# A Tryptophan and a Strand: How a Minibinder Meets an Alanine N-Acetyltransferase

The most distinctive feature of this site is a tryptophan on a target helix, a broad aromatic surface with other apolar side chains nearby. The target is ribosomal protein S18-alanine N-acetyltransferase from Alphaproteobacteria, and the chain shown may be only one domain of it. The binder is a 72-residue minibinder. Every structure and every binding effect described here is computed; none has been measured.

Target sequence: MTNSAISEMPEQWEKGFEALAQIHAQAFSVQGDRPWAAHELRDIVESAGCQTYFEYADDLITGFILTRAVCDEAELITIAVTPDSQKRGTGGRLLDHVTRVLSDQGVKRLFLEVREDNVAAIKLYRSRGFEDVGRRAAYYQTQGGNRVDALCFALILGD

Starting binder sequence: MSLAERAYRKFKEFVKEELGDEYDPSKSRIYESFQRVEYEDGSYEFIFDFLLVRLDTGSEYELRESFRPEEL

The tryptophan is the target's Trp13. Around it lie the target's Met9, Phe17 and Leu20, with the acidic Glu46 close by. Next to this patch runs a target strand, Cys50 to Tyr56. In the starting design, the binder's first strand pairs with that strand through backbone hydrogen bonds from Ile30, Glu32 and Phe34, while its first helix leans on Trp13. Each variant below is compared with the reference, the best design so far.

## The Paired Strand at Ile30 and Tyr31

The first variant carries two swaps on the binder's first strand, Ile30 to Asp and Tyr31 to His. With both in place, the binder may well bind the target far less avidly, by prediction, and the starting design remains the reference. There, Ile30 lies against the target's Tyr56 and also bonds to it through the backbone, while Tyr31 hydrogen-bonds to Glu55 and Arg93 and touches His97. The variant has no reliably modelled placement, so its new contacts cannot be read. A charged Asp in place of an apolar Ile probably suits the face of Tyr56 poorly, but the two swaps are not separated.

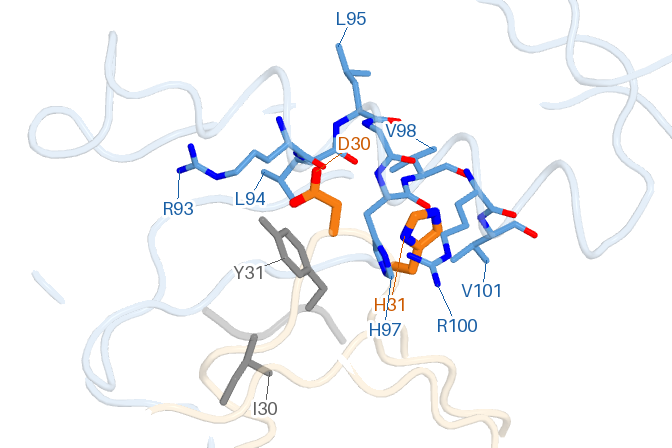
Ile30 to Asp and Tyr31 to His, laid onto the earlier pose, with old side chains gray, new ones orange and target residues including Arg93 and His97 blue. Each close-up shows one of several predicted models, with close polar atoms joined by dashes; the text goes by what most predictions agree on, which may be fewer bonds.

## The First Helix at Position 4

The next variant makes one swap, Ala4 to Leu, on the binder's first helix. Binding-wise, it is predicted to be improved, and it becomes the reference. Ala4 already touches the target's Trp13, but with only a methyl group. Leu4 keeps that contact and adds one to Glu46, while the binder's Phe34 gains contacts with Thr52 and Phe54. Tyr8 gives up its contact with Pro10. The likely reason for the gain is size: a larger apolar side chain covers more of the tryptophan.

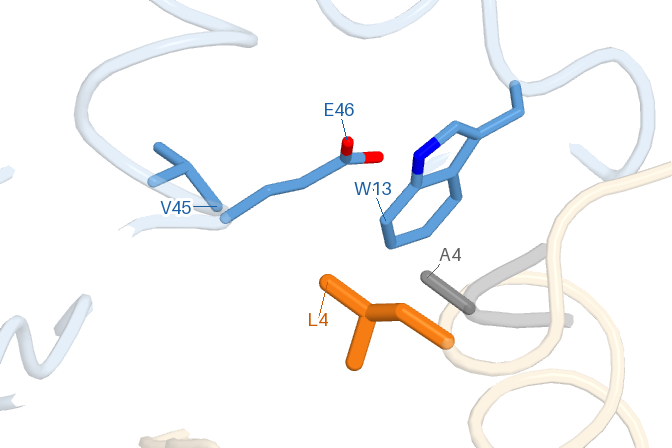
Ala4 to Leu on the binder's first helix, beside the target's Trp13, Val45 and Glu46.

## Along the First Strand, Positions 32 to 36

Glu32 to Gln comes next, in the middle of the paired strand. When it is applied, contact with the target should weaken, according to the model, and the reference stays as it was. Glu32 hydrogen-bonds to the target's Tyr56, rests against it, and pairs with Phe54 through the backbone. Gln32 keeps the pairing and the touch on Tyr56 but loses the side-chain hydrogen bond. That loss is the only contact change on record, and it may account for part of the drop.

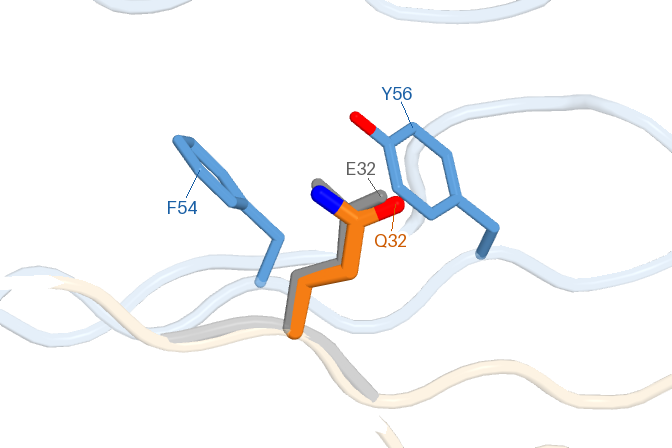
Glu32 to Gln on the binder's first strand, with the target's Phe54 and Tyr56.

Two residues along, the swap is Phe34 to Tyr. Owing to it, the complex is predicted to weaken, and the reference is kept. Phe34 sits among the target's Trp13, Val45, Thr52 and Phe54. Tyr34 holds on to Val45 and the backbone bond with Thr52, but its contacts with Trp13 and Phe54 disappear. The two side chains differ by a single hydroxyl, so the likely problem is a polar group placed in apolar surroundings.

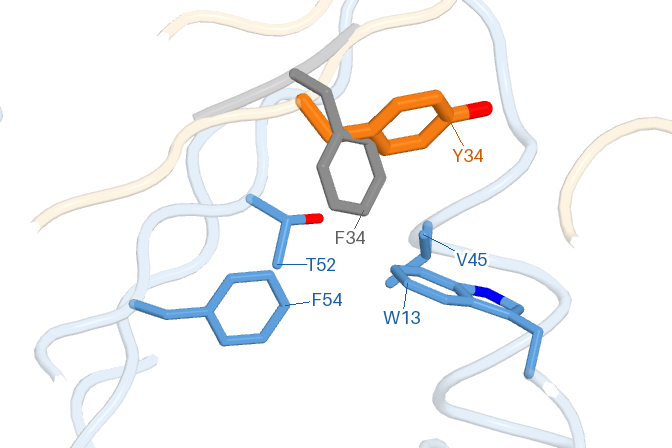
Phe34 to Tyr, with the target's Trp13, Val45, Thr52 and Phe54.

Arg36 to Leu follows, further along the same strand. This swap appears strongly detrimental to binding in the computation, and the reference does not change. Arg36 makes only light contact with the target, near Glu46, Ala48, Gly49 and Cys50. Leu36 leaves the complex without a dependable modelled position, so no new contacts can be described. Losing a positive charge close to the acidic Glu46 is a plausible cause, though such slight contacts hardly explain so large a fall.

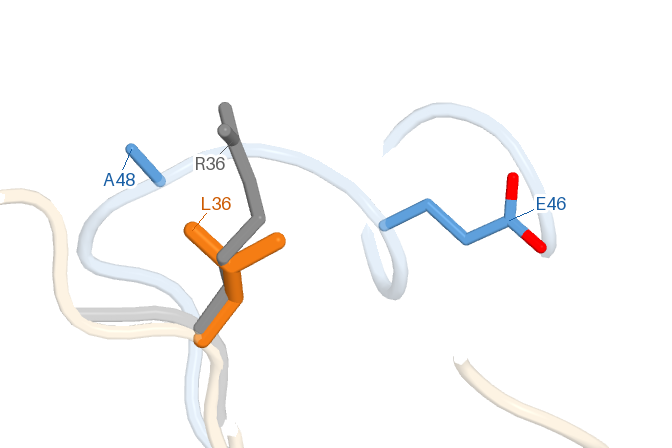
Arg36 to Leu, near the target's Glu46 and Ala48.

Next is Gln35 to Asp. Mutant Gln35 to Asp; predicted target binding greatly diminished, and the reference stands. Gln35 hydrogen-bonds to the target's Gln51 and lies against it, one amide side chain meeting another. With Asp35 the model again finds no trustworthy placement. Asp is shorter and negatively charged, so it probably cannot replace the longer, neutral amide here.

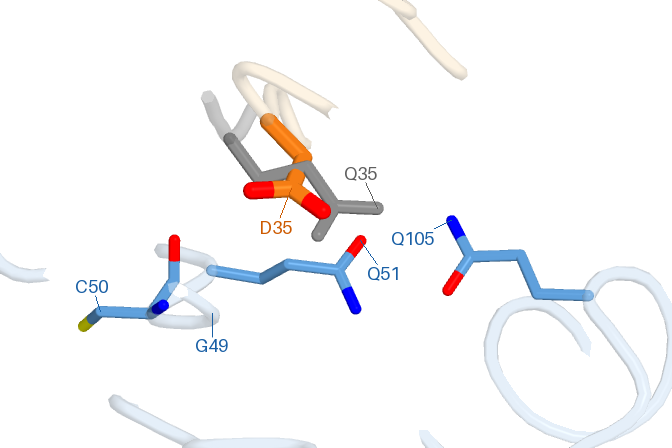
Gln35 to Asp, with the target's Gly49, Cys50, Gln51 and Gln105.

The same position changes again in a double variant, Gln35 to Ala with Leu51 to Phe, the latter on the binder's second strand. With these swaps, the binder may well bind the target less avidly, the model suggests, and the reference is retained. Ala35 still touches Gln51 but has no side-chain hydrogen bond to offer. Phe51 reaches the target's His97, where Leu51 only grazes Arg100. The binder also shifts, and Leu4, Glu5 and Tyr8 all come away from Trp13, although Leu3 moves onto it. That retreat from the tryptophan may explain the loss, but neither swap can be blamed alone.

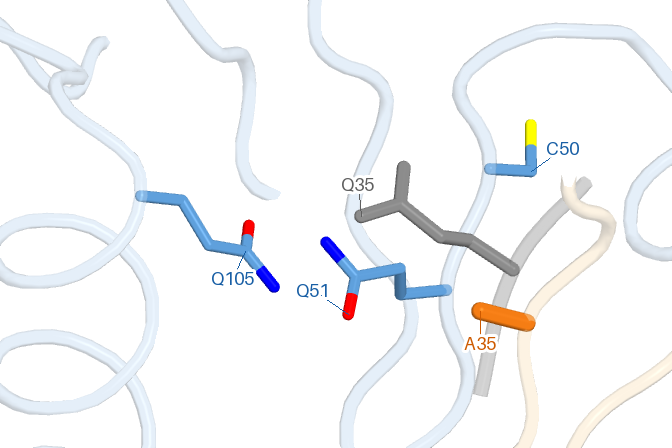
Gln35 to Ala, with the target's Cys50, Gln51 and Gln105.

Another pair follows on the first strand, Glu32 to Leu with Arg36 to Lys. Binding-wise, this variant is predicted to be about unchanged, so the reference is not replaced. Leu32 loses the hydrogen bond to Tyr56 and its contact there, but keeps the backbone bond to Phe54 and touches Met9 and Phe54. Lys36 rests against the target's Ala48. New apolar contact may make up for the lost polar one, and Lys preserves the positive charge at position 36.

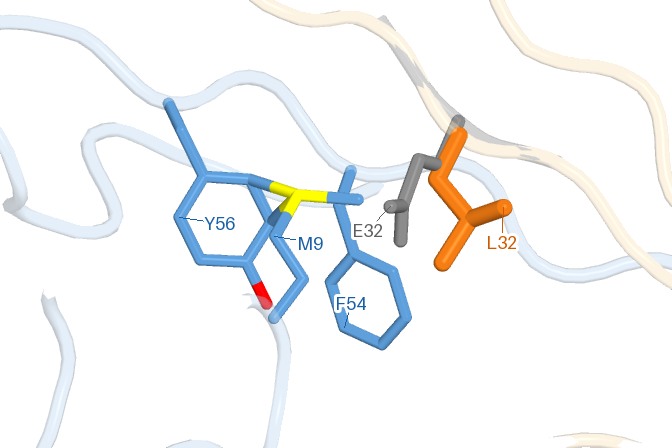
Glu32 to Leu, with the target's Met9, Phe54 and Tyr56.

Position 34 returns with Phe34 to Met. When this swap is applied, contact with the target should strengthen, by prediction, and the variant becomes the reference. Met34 keeps Trp13, Phe54 and the backbone bond to Thr52, while the side-chain contacts with Val45 and Thr52 drop away. Elsewhere, the binder's Ser2 gains a hydrogen bond to Glu46. Met is apolar and flexible, which may help it fit against the tryptophan, though the contact list alone would not foretell a gain.

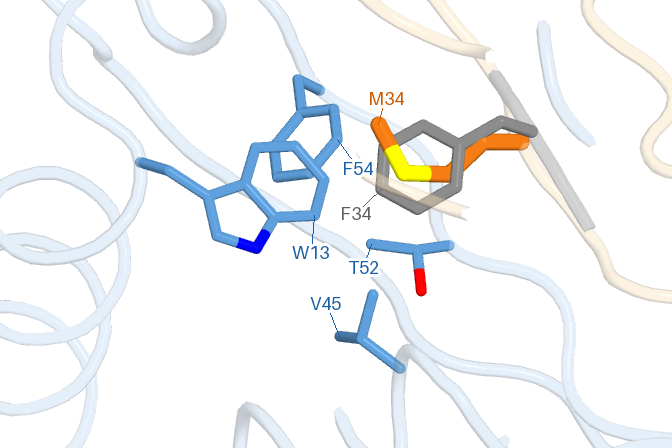
Phe34 to Met, with the target's Trp13, Val45, Thr52 and Phe54.

Ser33 to Val is then paired with Phe46 to Tyr on the second strand. Owing to the two together, the complex is predicted to weaken greatly, and the reference holds. Ser33 touches the target's Tyr53, while Phe46 has no lasting contact with the target at this stage. The model cannot place the variant with confidence. The contacts neither explain the size of the loss nor show which swap causes it.

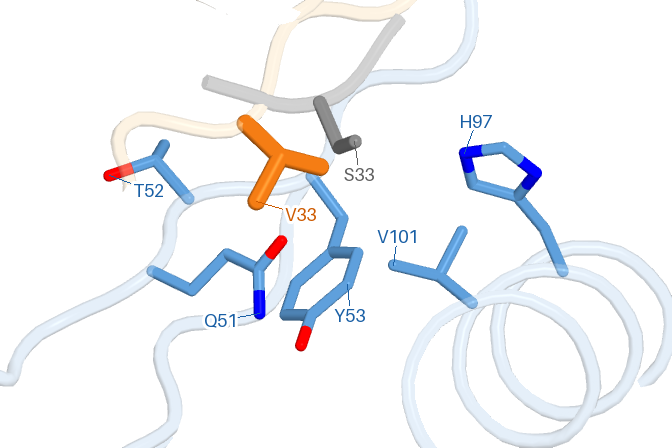
Ser33 to Val, laid onto the earlier pose, with target residues including Tyr53 and His97.

Glu32 to Gly now arrives together with Arg36 to Lys. The pair appears beneficial to binding in the model, and the variant becomes the reference. Gly32 has no side chain to touch Tyr56, but its backbone bond to Phe54 remains, so the earlier hydrogen bond to Tyr56 is evidently not essential. Lys36 now lies against the target's Trp13 and Glu46. The binder settles differently: Leu3 gains contact with Gln12 and a backbone bond to it, Ser2 reaches Lys15, and Leu4 leaves Trp13 and Glu46. A positive charge beside Glu46 may contribute, but the two swaps share the credit.

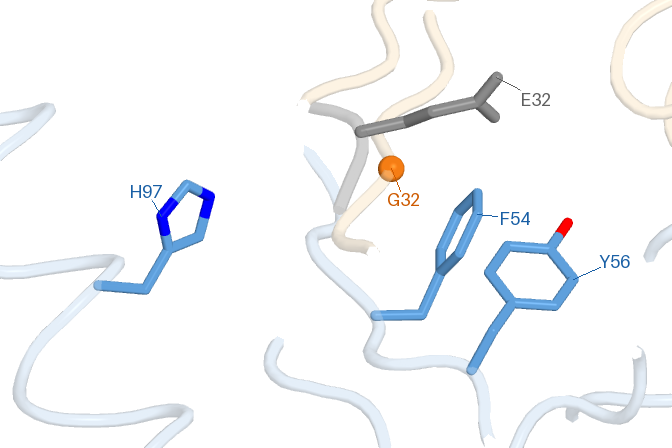
Glu32 to Gly, with the target's Phe54, Tyr56 and His97.

## The Amino-Terminal End

Two neighbouring swaps come at the start of the chain, Ser2 to Leu and Leu3 to Lys. Mutant Ser2 to Leu with Leu3 to Lys; predicted target binding sharply diminished, and the reference is unchanged. Ser2 touches the target's Lys15, and Leu3 lies against Met9, Gln12 and Trp13. Both new side chains lack steady contact. As the binder shifts, Tyr8 regains Trp13, but Leu4 loses Gly16 and Phe54. A charged Lys is probably a poor substitute for Leu beside Met9 and Trp13, though the swaps were modelled only together.

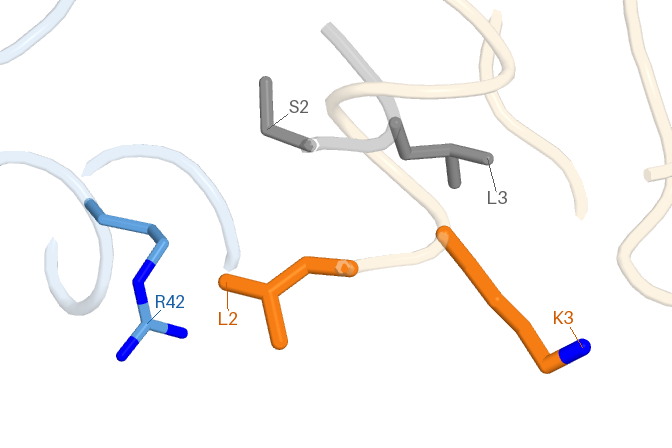
Ser2 to Leu and Leu3 to Lys, with the old binder laid onto the new pose and the target's Arg42 shown.

Ser2 to Pro is then tried alone. With this swap, the binder may well bind the target about as before, according to the model, and the reference is kept. Pro2 still touches Lys15. Leu4 loses Gly16, and the binder's Arg29 loses its salt bridge with Glu55, yet the prediction hardly moves. The preserved contact with Lys15 may be enough for this position.

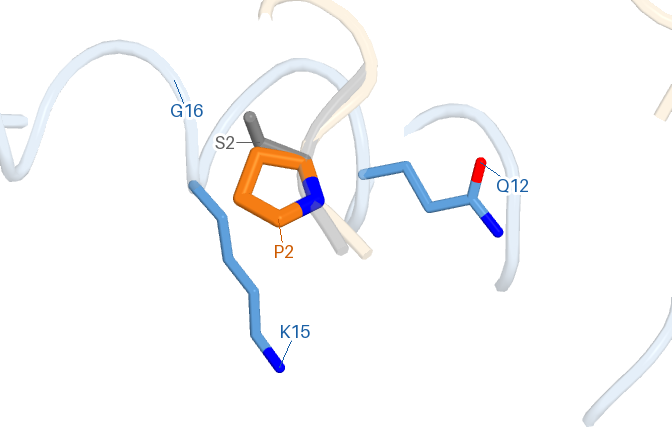
Ser2 to Pro, with the target's Gln12, Lys15 and Gly16.

## The Second Strand Under Trp13

Attention moves to the second strand with Phe46 to Asp. Binding-wise, this variant is predicted to be severely impaired, and the reference remains. In the present pose, Phe46 lies against the target's Met9 and Trp13. Asp46 has no steady contact, and Leu3 loses its backbone bond to Gln12. New contacts by Tyr8, Pro25 and Arg29 do not compensate. A small, charged side chain is likely a poor partner for this apolar, aromatic surface.

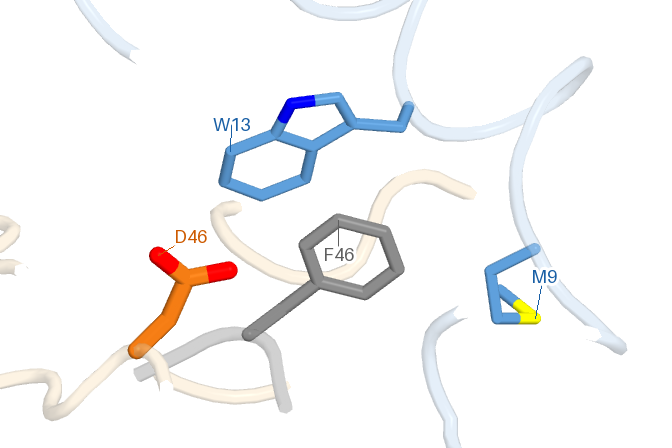
Phe46 to Asp, with the target's Met9 and Trp13.

## Position 32 Revisited

The swap here is Gly32 to Leu, made with Lys36 already in the reference. When it is applied, contact with the target should weaken, by prediction, and Gly32 stays. Leu32 keeps the backbone bond to Phe54 and adds side-chain contact with Phe54 and Tyr56. In exchange, Leu4 leaves Phe54, Arg29 loses its salt bridge with Glu55, and Ser33 leaves Tyr53. The added bulk probably disturbs neighbours that matter more.

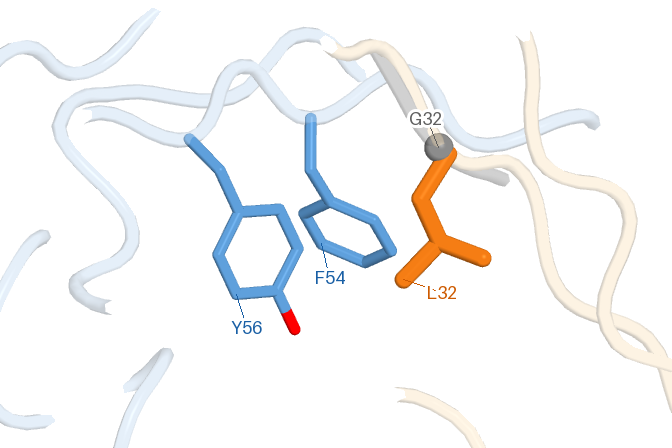
Gly32 to Leu, with the target's Phe54 and Tyr56.

## The Carboxy-Terminal Tail

At the far end of the chain, the swap is Leu72 to Ser. Owing to it, the complex is expected to stay about as it was, and the reference is not replaced. Leu72 touches the target's Ile6 and Met9, and Ser72 touches nothing steadily. Arg29 also loses its salt bridge with Glu55, and Met34 its contact with Phe54. The tail contact is probably peripheral, since removing it costs so little.

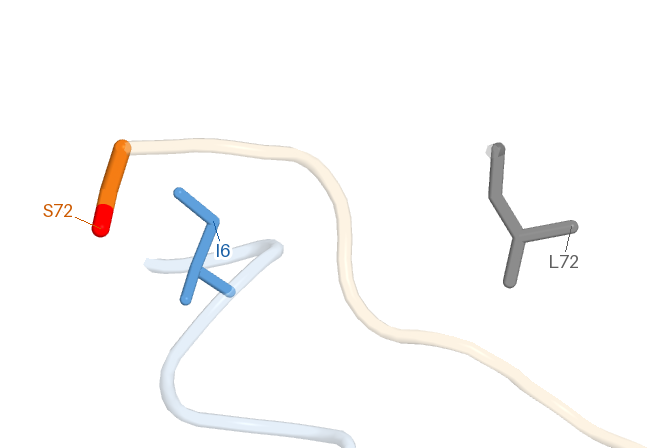
Leu72 to Ser, with the old binder laid onto the new pose and the target's Ile6 shown.

## Tyr8, Phe48 and the Apolar Pocket

Tyr8 to Phe on the first helix is combined with Phe48 to Asp on the second strand. The pair appears strongly detrimental to binding in the prediction, and the reference is unaltered. Tyr8 touches the target's Tyr56 and Asp59 and hydrogen-bonds to Asp59; Phe8 keeps the touch but not the bond. Phe48 lies against Trp13, and Asp48 does not. The binder shifts, and Met34 loses Phe17 and Leu20. A charge replacing an aromatic ring beside Trp13 is a likely contributor, but the share of each swap is unknown.

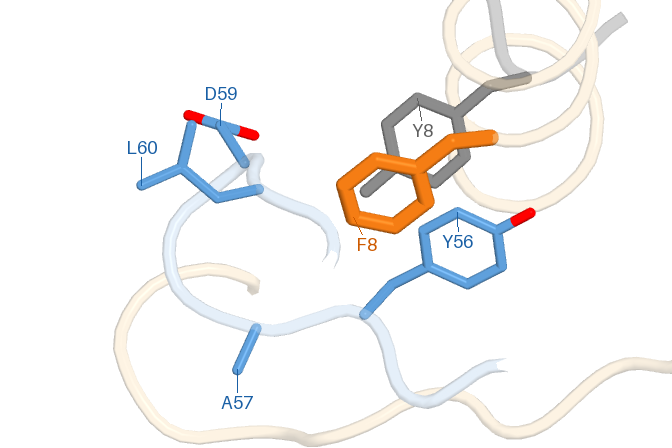
Tyr8 to Phe, with the target's Tyr56, Ala57, Asp59 and Leu60.

Position 34 is then taken back with Met34 to Phe. Mutant Met34 to Phe; predicted target binding about preserved, and the reference keeps its Met. Both side chains touch Trp13, Phe17, Leu20, Thr52 and Phe54. Phe34 adds Val45 and a backbone bond to Thr52, without a clear predicted benefit. In this pose, either large apolar side chain seems to fill the space.

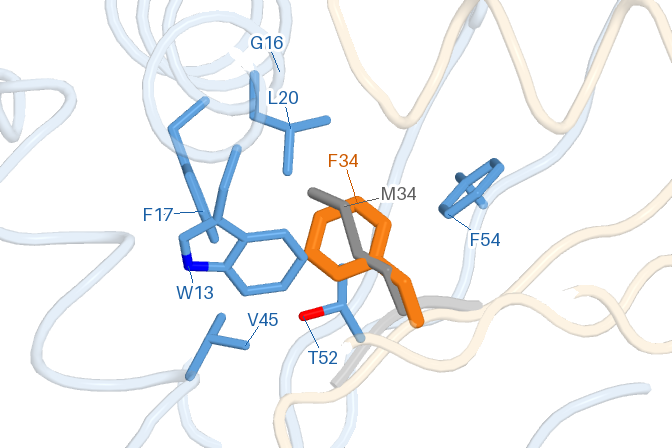
Met34 to Phe, with target residues including Trp13, Phe17, Leu20 and Val45.

The best design overall is therefore the one carrying Ala4 to Leu, Phe34 to Met, Glu32 to Gly and Arg36 to Lys. It is predicted to bind far better than the starting design, and its interface is modelled with confidence.

Final binder sequence: MSLLERAYRKFKEFVKEELGDEYDPSKSRIYGSMQKVEYEDGSYEFIFDFLLVRLDTGSEYELRESFRPEEL

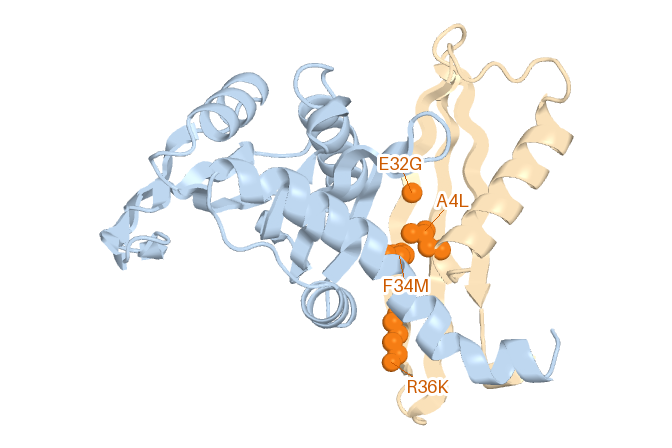
The whole final complex, with the target pale blue, the binder pale orange and the side chains that differ from the start shown as orange spheres.

## What This Target Wants from a Binder

The predictions favor an apolar cover over the target's Trp13 and Met9. Position 34 carries much of it and favors Met or Phe; Tyr is predicted to be worse. Phe46 is best kept aromatic and uncharged, since Asp alone is strongly disfavored. Phe48 and Leu3 seem to follow the same rule, though their charged replacements were only modelled alongside other swaps. Leu is preferred to Ala at position 4.

Along the paired strand, the predictions favor a small residue at position 32. Gly is preferred to Leu there, while its advantage over Glu is not separated from the Lys at position 36. That position seems to want a positive charge: Leu is strongly disfavored, and Lys is tolerated or better in company. Gln35 is best not exchanged for Asp. Ile30, Tyr31 and Ser33 are sensibly left alone, on the weaker evidence of paired swaps.

At the rim, polar and charged partners fit the target's own charges: the binder's Tyr8 and Lys12 meet Asp59, Arg29 meets Glu55, and Glu60 meets Arg100. None of these is proven essential, even in the model, and the Arg29 salt bridge is absent from two variants predicted to bind about as well. Positions 2 and 72 look permissive, tolerating Pro and Ser respectively. What the predictions most clearly advise against is an acidic side chain facing Trp13 and a polar group in the pocket around position 34.